# Side-chain changes in a minibinder against coatomer subunit epsilon

The target was coatomer subunit epsilon from Pisolithus microcarpus 441, possibly a single domain of it.

Target sequence: MAVTLLGQGDREGALGIFDLAFHDCELDDIRLLLLLKLILVFESGNQEGAIKRIELLAARANDDSDNDATYLYAQVLAVMHMKKGDYGRAIPLIERVKNLAPNNKQHPPLMTISFIFGWSFDQPDIIAKRRLCETLYHEGRTAEATEILLNIMKTSDEDTQGSKTNAVWIAGFIQKCVMTRERAGDEAFGSSKHDDTATQSNTSS

Starting binder, 82 residues: DDDDDDDDTRRIIISIIIRLLRALRSGDRSKAKDLMDELIKILRESGNPEDAAVLEFLVKNFSRKTLMVIFAVLAYRLIRKR

The two are predicted to dock like this:
Amino acid sequence: MAVTLLGQGDREGALGIFDLAFHDCELDDIRLLLLLKLILVFESGNQEGAIKRIELLAARANDDSDNDATYLYAQVLAVMHMKKGDYGRAIPLIERVKNLAPNNKQHPPLMTISFIFGWSFDQPDIIAKRRLCETLYHEGRTAEATEILLNIMKTSDEDTQGSKTNAVWIAGFIQKCVMTRERAGDEAFGSSKHDDTATQSNTSS
Amino acid sequence: DDDDDDDDTRRIIISIIIRLLRALRSGDRSKAKDLMDELIKILRESGNPEDAAVLEFLVKNFSRKTLMVIFAVLAYRLIRKR
């Protein structure tokens, strides 16, 4: 009986549980429940709709000087942008998260989201770190890119299924950086022939 | 065949969560507690002690109605994830 409600590919039935819950929940519970709903919308394919709704929530929280809500929404948005491959938009959110981070490391709403969806809010995974490093370097934020590169260099021995090892990726990244500097004498910084630059140019500002 | 063992564990977890949702909806606090304890035990035994610890923490921090939604979302995701 309950499997029929949840398990037959009926996303409308699963989302309907939130409608029943919202009528009886306390304010803090409502914030989490709305985020869980919006993450399900994001995973179902309507990524832009989910992001826009959370951006509105974040704007209200910021206007109200609600630092805990702003932190929560920035954490969720940063992960959403990274999952979309939009690392340029994720970077300012990651910076905001660092500035707003609470002293208490336990955050029940984020722990709930991590538990249900497997998202990580403490550290980007190694693929995301590589992309953030590349994005920062492409934007000319070399010191920040170097800090991430050093972090990547310290993160050894992890098997990132189906991806390059850190050593191989680091060597390729450094080679691309050298080639970009060599071409700087021919044209403005940010050469269009750099393959990583072409990949990063699809990232919105 | 390793995938078969994971599928069996996932089906057991989904079954427990559905029974837990029924107990929470009906207000059967004793049965809900027993089912939560069983779920925590299964997570530990399946090699997920961090997940078990998180679940213990979440149970202490959220109301019955919020836990119902948390478990409904978890069940929904487990059913769709293949």

All structures and outcomes here are predictions from a structural model and have not been verified by experiment.

The binder sat against a largely hydrophobic, helical surface, mainly through helices 3 and 4. Helix 3 laid D51, V54, L55, F57 and L58 along target P108, M111, T112 and F115, and the following loop placed F62 against target L32 and P108. Helix 4 put V69, V73 and Y76 against a patch including target F18, L33 and L40. Its K65 and R77 formed salt bridges with target D24 and E43.

Each mutant was compared with the parent, the best design up to that point. All changes were in the binder.

## I18R, F62R and R77M

I18R, F62R and R77M together were expected to reduce affinity sharply. The mutant could not be placed reliably on the target. In the parent, I18 in helix 1 had touched target V3, F62 had occupied a nonpolar site, and R77 had paired with target E43. Charge at the two hydrophobic contacts was a plausible cause, though no change was isolated.

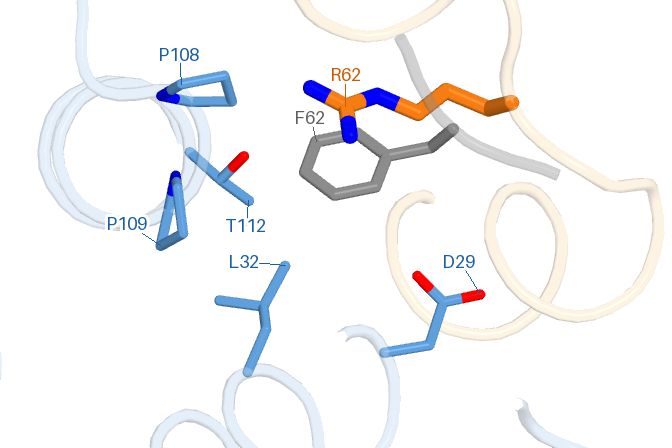
F62R laid onto the parent's pose near target L32 and P108, with the old side chain gray, the new one orange and target residues blue. Dashes in these pictures mark polar contacts in a single prediction; the text counts only contacts that most of the models share.

## V73L

V73L scored below the parent. Leucine kept valine's contacts with target F18, L40 and I116 and also reached L36. The contacts did not explain the loss, but showed that touching more of the target need not help.

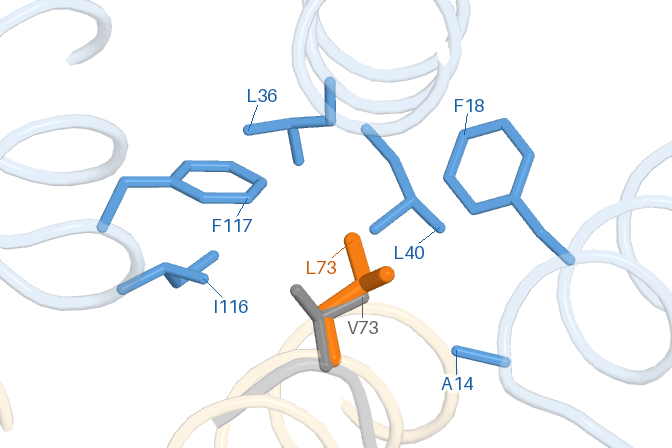
V73L among target F18, L36, L40 and I116.

## F62Y

F62Y was predicted to be beneficial and became the parent. Tyrosine lay against target L32 and P108 as phenylalanine had, while binder Y76 lost contact with target A14. The added hydroxyl may have suited a site bordered by target D29, although no new hydrogen bond appeared.

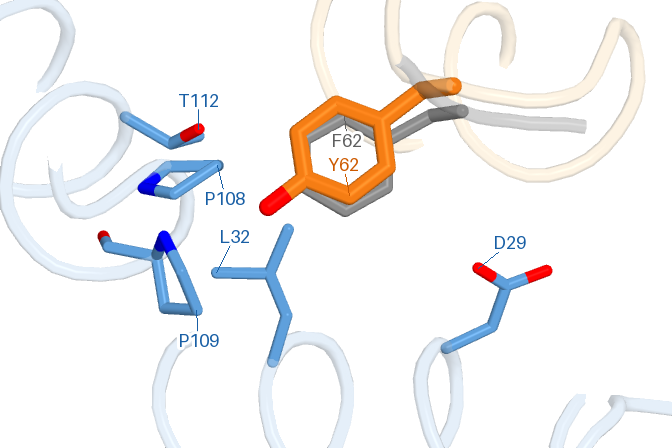
F62Y beside target D29, L32 and P108.

## L21R and D51Y

Pairing L21R with D51Y gave a predicted loss. In helix 1, L21 had made no lasting contact, and arginine only grazed target I17. Y51 rested on target F115 as aspartate had, so the ring found no new partner. Either change could have been responsible.

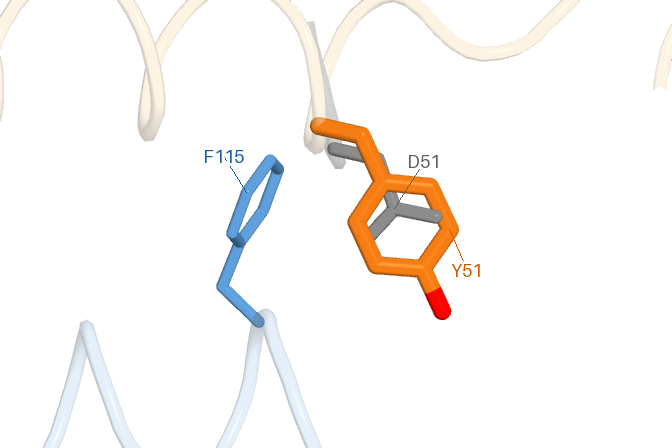
D51Y next to target F115.

## V54L and L74Y

V54L with L74Y was expected to enhance affinity, and both were carried forward. L54 added target S114 to valine's contacts with M111 and F115, and Y74 extended from target F115 to I116. Elsewhere, binder L58 reached target M111, I70 reached target F115, and Y62 hydrogen-bonded to the backbone of target P108. The larger side chains probably enclosed F115 more fully from both helices.

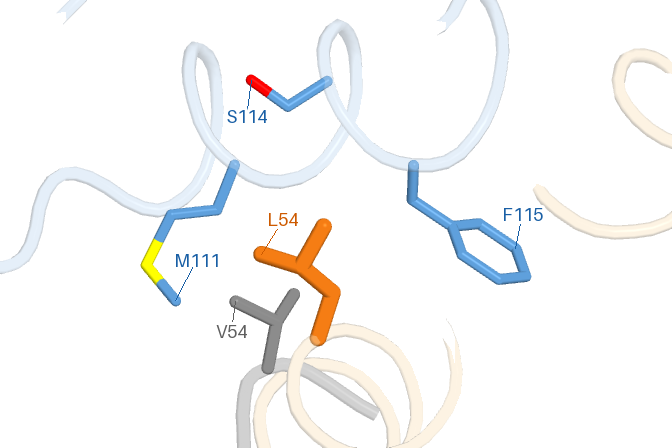
V54L against target M111, S114 and F115.

## L54T and Y74V

The combination of L54T and Y74V was computed to be unfavorable. Threonine no longer reached target S114, while valine still touched target F115 and I116. Binder L58, I70 and R77 lost their contacts with target M111, F115 and I116, respectively. Shrinking both side chains apparently loosened the surrounding packing.

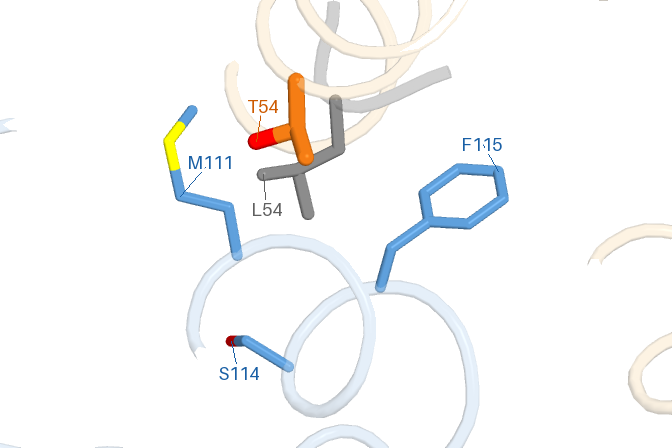
L54T against target M111, S114 and F115.

## A75S

A75S was predicted to be neutral and was not kept. Alanine had no persistent contact, and serine merely brushed target L6. The pose shifted, bringing binder I18 and L21 against target V3, but this helix 4 position seemed peripheral.

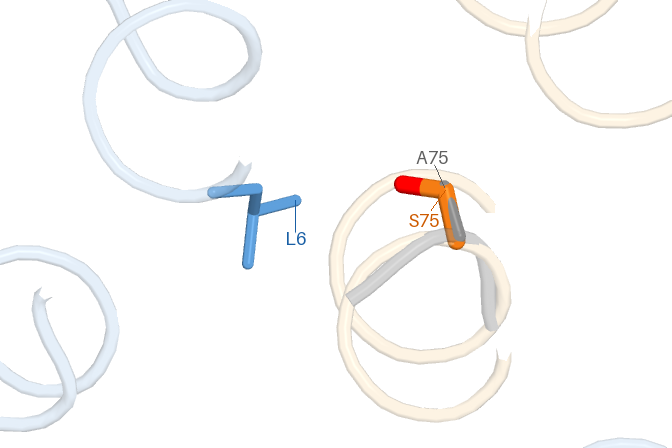
A75S near target L6, with the parent laid onto the new pose.

## Y74I

Y74I alone produced a large predicted loss. Isoleucine still touched target F115 and I116, but binder L54 lost target S114 and I70 lost target F115. As with valine, a smaller, β-branched side chain accompanied poorer packing nearby, suggesting that tyrosine's size and flat shape supported the whole cluster.

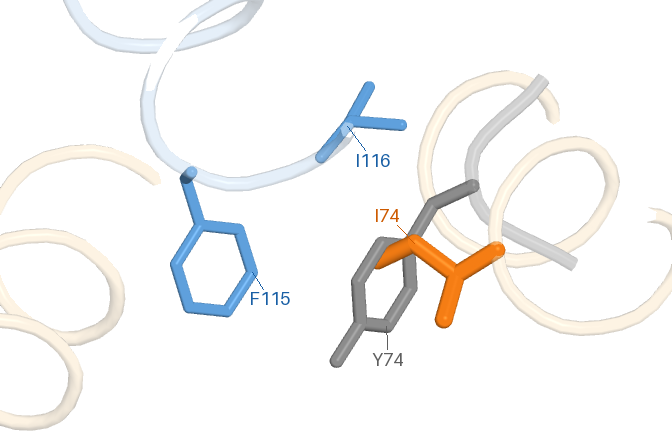
Y74I beside target F115 and I116.

## M68S and Y76E

With M68S and Y76E, the mutant scored level with the parent, which was retained. Serine gave up methionine's marginal contact with target L20. Glutamate kept target A14 but lost tyrosine's contacts with F18 and L40, and the Y62 hydrogen bond to target P108 disappeared. These contacts toward the end of helix 4 appeared dispensable.

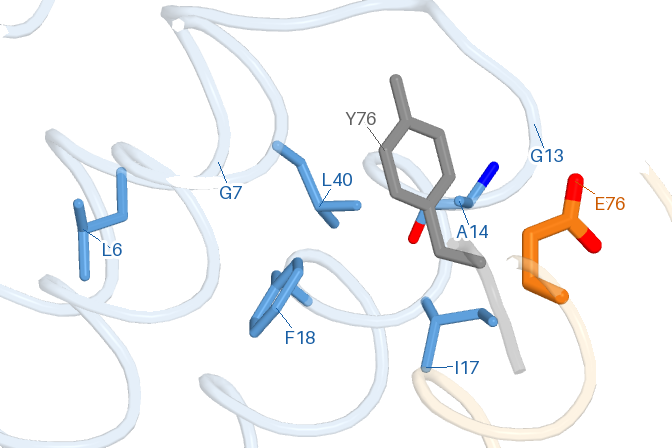
Y76E near target A14, F18 and L40.

## L21M and V69I

L21M plus V69I left predicted affinity about the same, and neither was adopted. Methionine lost leucine's faint contact with target I17. In this parent V69 touched target F22, whereas isoleucine met F18, A21 and L33, and binder I18 gained target V3. The hydrophobic site at 69 seemed to accept either branched side chain.

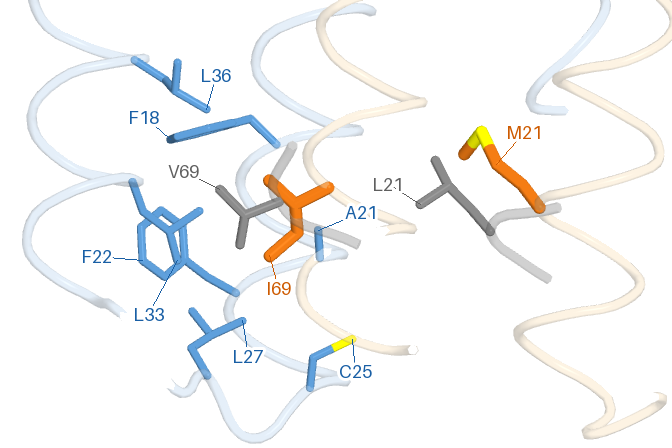
V69I and L21M, with target F18, A21, F22 and L33.

## R25Y and L54T

R25Y and L54T were computed to be neutral together, so the parent stood. Tyrosine lost arginine's slight contact with target L20 from helix 1, and T54 again fell short of target S114. The pose shifted: binder L58, Y62 and I70 lost contacts, while L21 reached target V3 and L43 reached target F115. Tolerance of threonine here suggested that Y74V had driven the earlier L54T/Y74V loss.

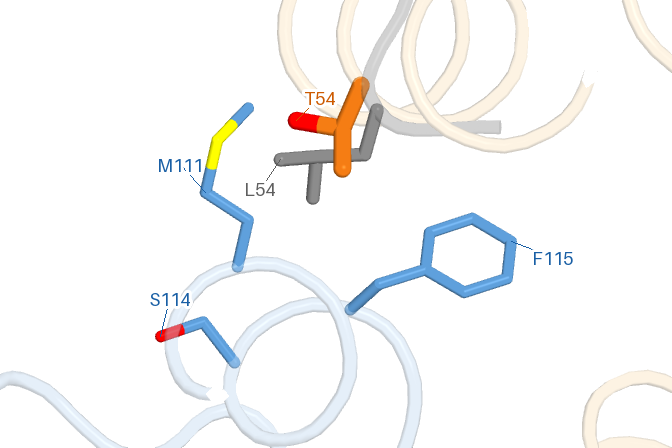
L54T beside target M111, S114 and F115.

## F57V, L58I and R77M

F57V, L58I and R77M gave a predicted gain and together formed the new parent. V57 kept target Q106 and M111 but released P108, which binder N61 now touched in a shifted pose. I58 kept target T112 and F115 but lost M111, and I70 lost target F115. M77 stayed on target F117, giving up arginine's salt bridge to E43 and hydrogen bonds to the I116 and F117 backbone.

The smaller residue at 57 may have let helix 3 settle differently, and methionine may have been easier to bury than arginine, but no change could be credited alone. The result also pointed to the new arginines as the likelier problem in the I18R/F62R/R77M mutant.

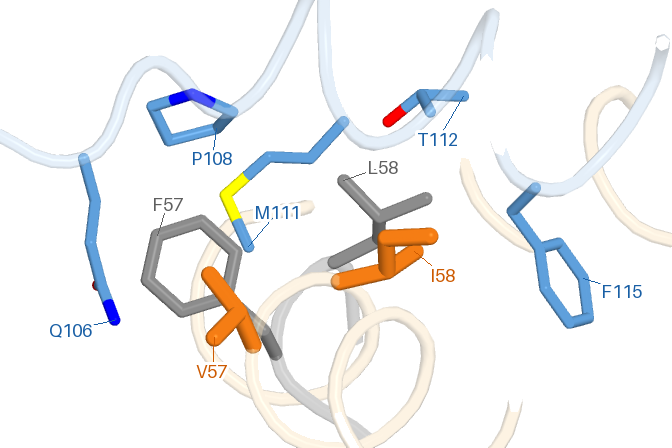
L58I and F57V along target Q106, P108, M111, T112 and F115.

## L55Y and N61P

L55Y with N61P was predicted to be deleterious. Y55 lost leucine's contact with target F115, and P61 lost asparagine's with target P108. Binder D51 and L54 also lost contacts, although I70 gained target L32 and F71 gained target F115. Proline lacks a backbone NH and may have disturbed the end of helix 3; the bulkier tyrosine may also have fitted poorly.

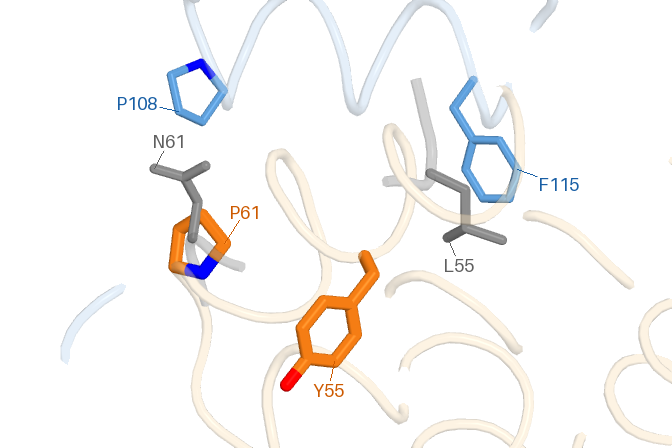
N61P and L55Y, with target P108 and F115.

## N61H and K65L

No appreciable change was predicted for N61H with K65L, and both were dropped. Histidine preserved the contact with target P108. K65 no longer held the target in this parent, and leucine touched target D24, an acidic partner that offers it little. Binder I70 gained target L32 while A72 lost target I17.

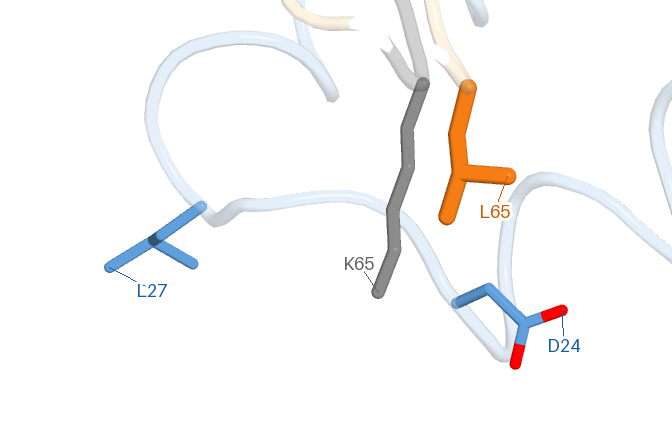
K65L near target D24 and L27.

## L54R, I58R and I70R

Together, L54R, I58R and I70R scored far below the parent. No dependable binding arrangement emerged. The replaced residues had covered target M111, T112, S114, F115 and I116, where long, charged side chains would probably be costly to bury.

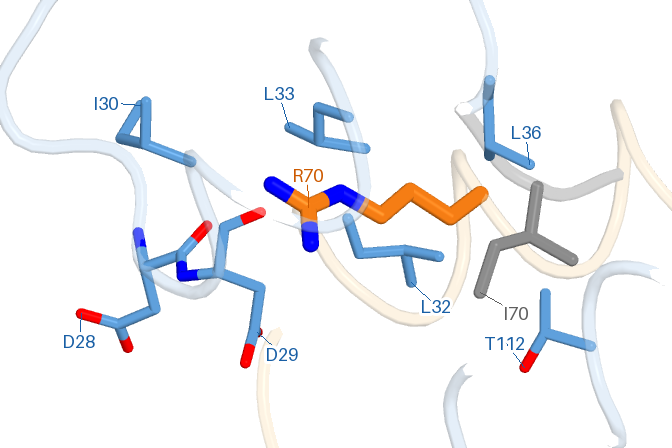
I70R laid onto the parent's pose near target D29, L32, L33 and T112.

## A72Q, V73E and M77E

A72Q, V73E and M77E were computed to be strongly unfavorable as a set. The model could not settle on a pose. A72 had touched target I17, V73 had sat among target F18, L40 and I116, and M77 had rested on target F117. Polar groups likely suited this face poorly, and E77 may also have been repelled by target E43.

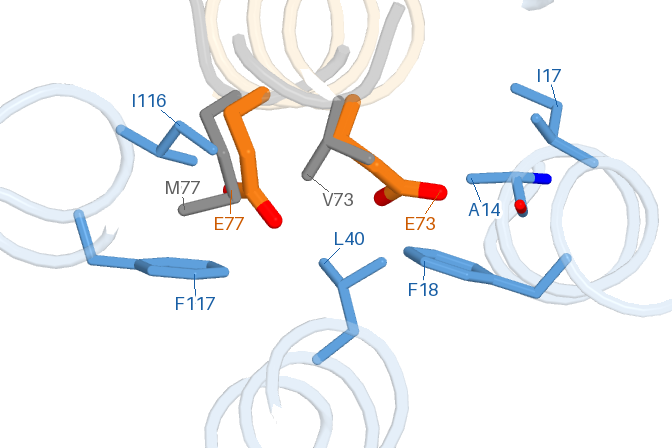
V73E and M77E laid onto the parent's pose near target F18, L40, I116 and F117.

## D8R, D51Q and N61H

The D8R, D51Q and N61H mutant scored about the same as the parent and did not replace it. Position 8 in helix 1 stayed clear of the target, and H61 kept target P108. Q51 retained its contact with target F115 and added a hydrogen bond to that residue's backbone, perhaps worth little because water can supply a similar bond.

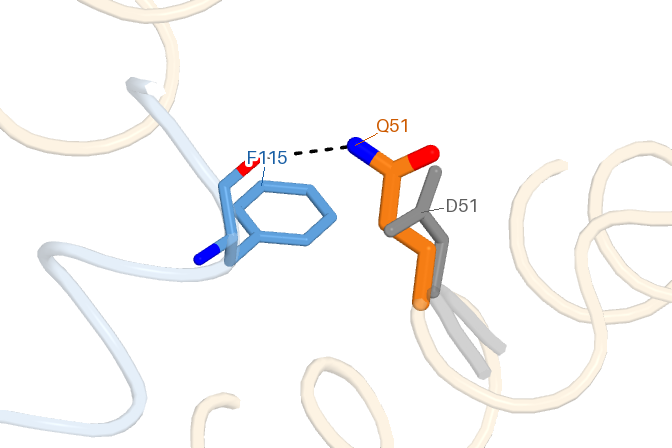
D51Q next to target F115.

## D5E and V73L

D5E with V73L was predicted to be neutral and was not carried forward. Neither acid at position 5 engaged the target. L73 kept target F18 and I116 and exchanged L40 for L36. Binder I70 and M77 gained contacts around target F115 and I116, while A72 and Y74 each lost contact with a former partner. Leucine's earlier cost did not recur, possibly because the surrounding packing had changed.

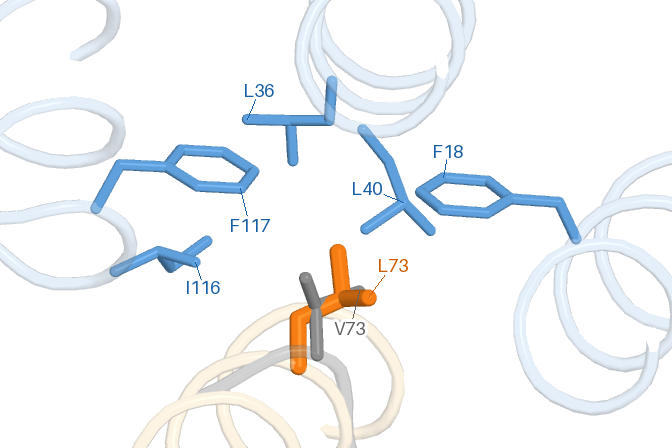
V73L among target F18, L36, L40 and I116.

## What the target wanted from a binder

The best design carried V54L, F57V, L58I, F62Y, L74Y and R77M. It scored far above the starting binder, with a confidently predicted interface.

Its sequence: DDDDDDDDTRRIIISIIIRLLRALRSGDRSKAKDLMDELIKILRESGNPEDAALLEVIVKNYSRKTLMVIFAVYAYMLIRKR

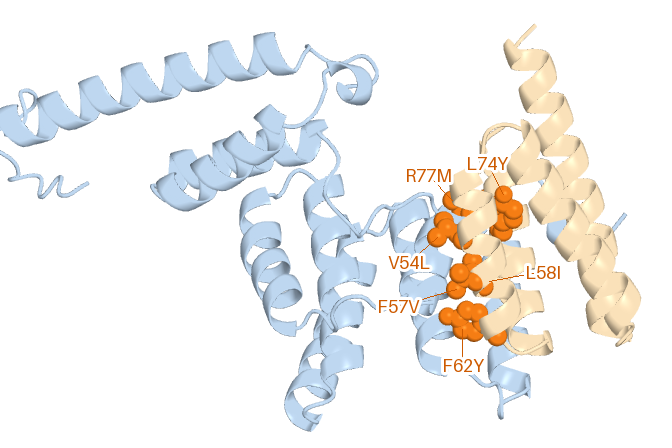
The final complex, with the target pale blue, the binder pale orange and side chains that differ from the start as orange spheres.

The predictions favored a hydrophobic enclosure around target M111, F115 and I116, built from aliphatic residues at binder 54, 55, 58 and 70 and tyrosine at 74. Position 74 had the clearest requirement, since isoleucine there was expected to reduce affinity greatly. Tyrosine was also preferred to phenylalanine at 62, beside target L32 and P108.

Along helix 4, the predictions favored compact nonpolar residues at 69, 72 and 73 facing target I17, F18, L33 and L40; leucine at 73 was neutral at best. Valine at 57 and methionine at 77 belonged to a favorable combination, and the starting salt bridges appeared unnecessary. Positions 5, 8, 65, 68, 75 and 76 tolerated the changes tried, as did 51 with glutamine and 61 with histidine.

The predictions disfavored combinations that put charge into the hydrophobic center, smaller β-branched residues at 74, and tyrosine at 55 paired with proline at 61. Added contacts alone did not reliably bring a predicted gain.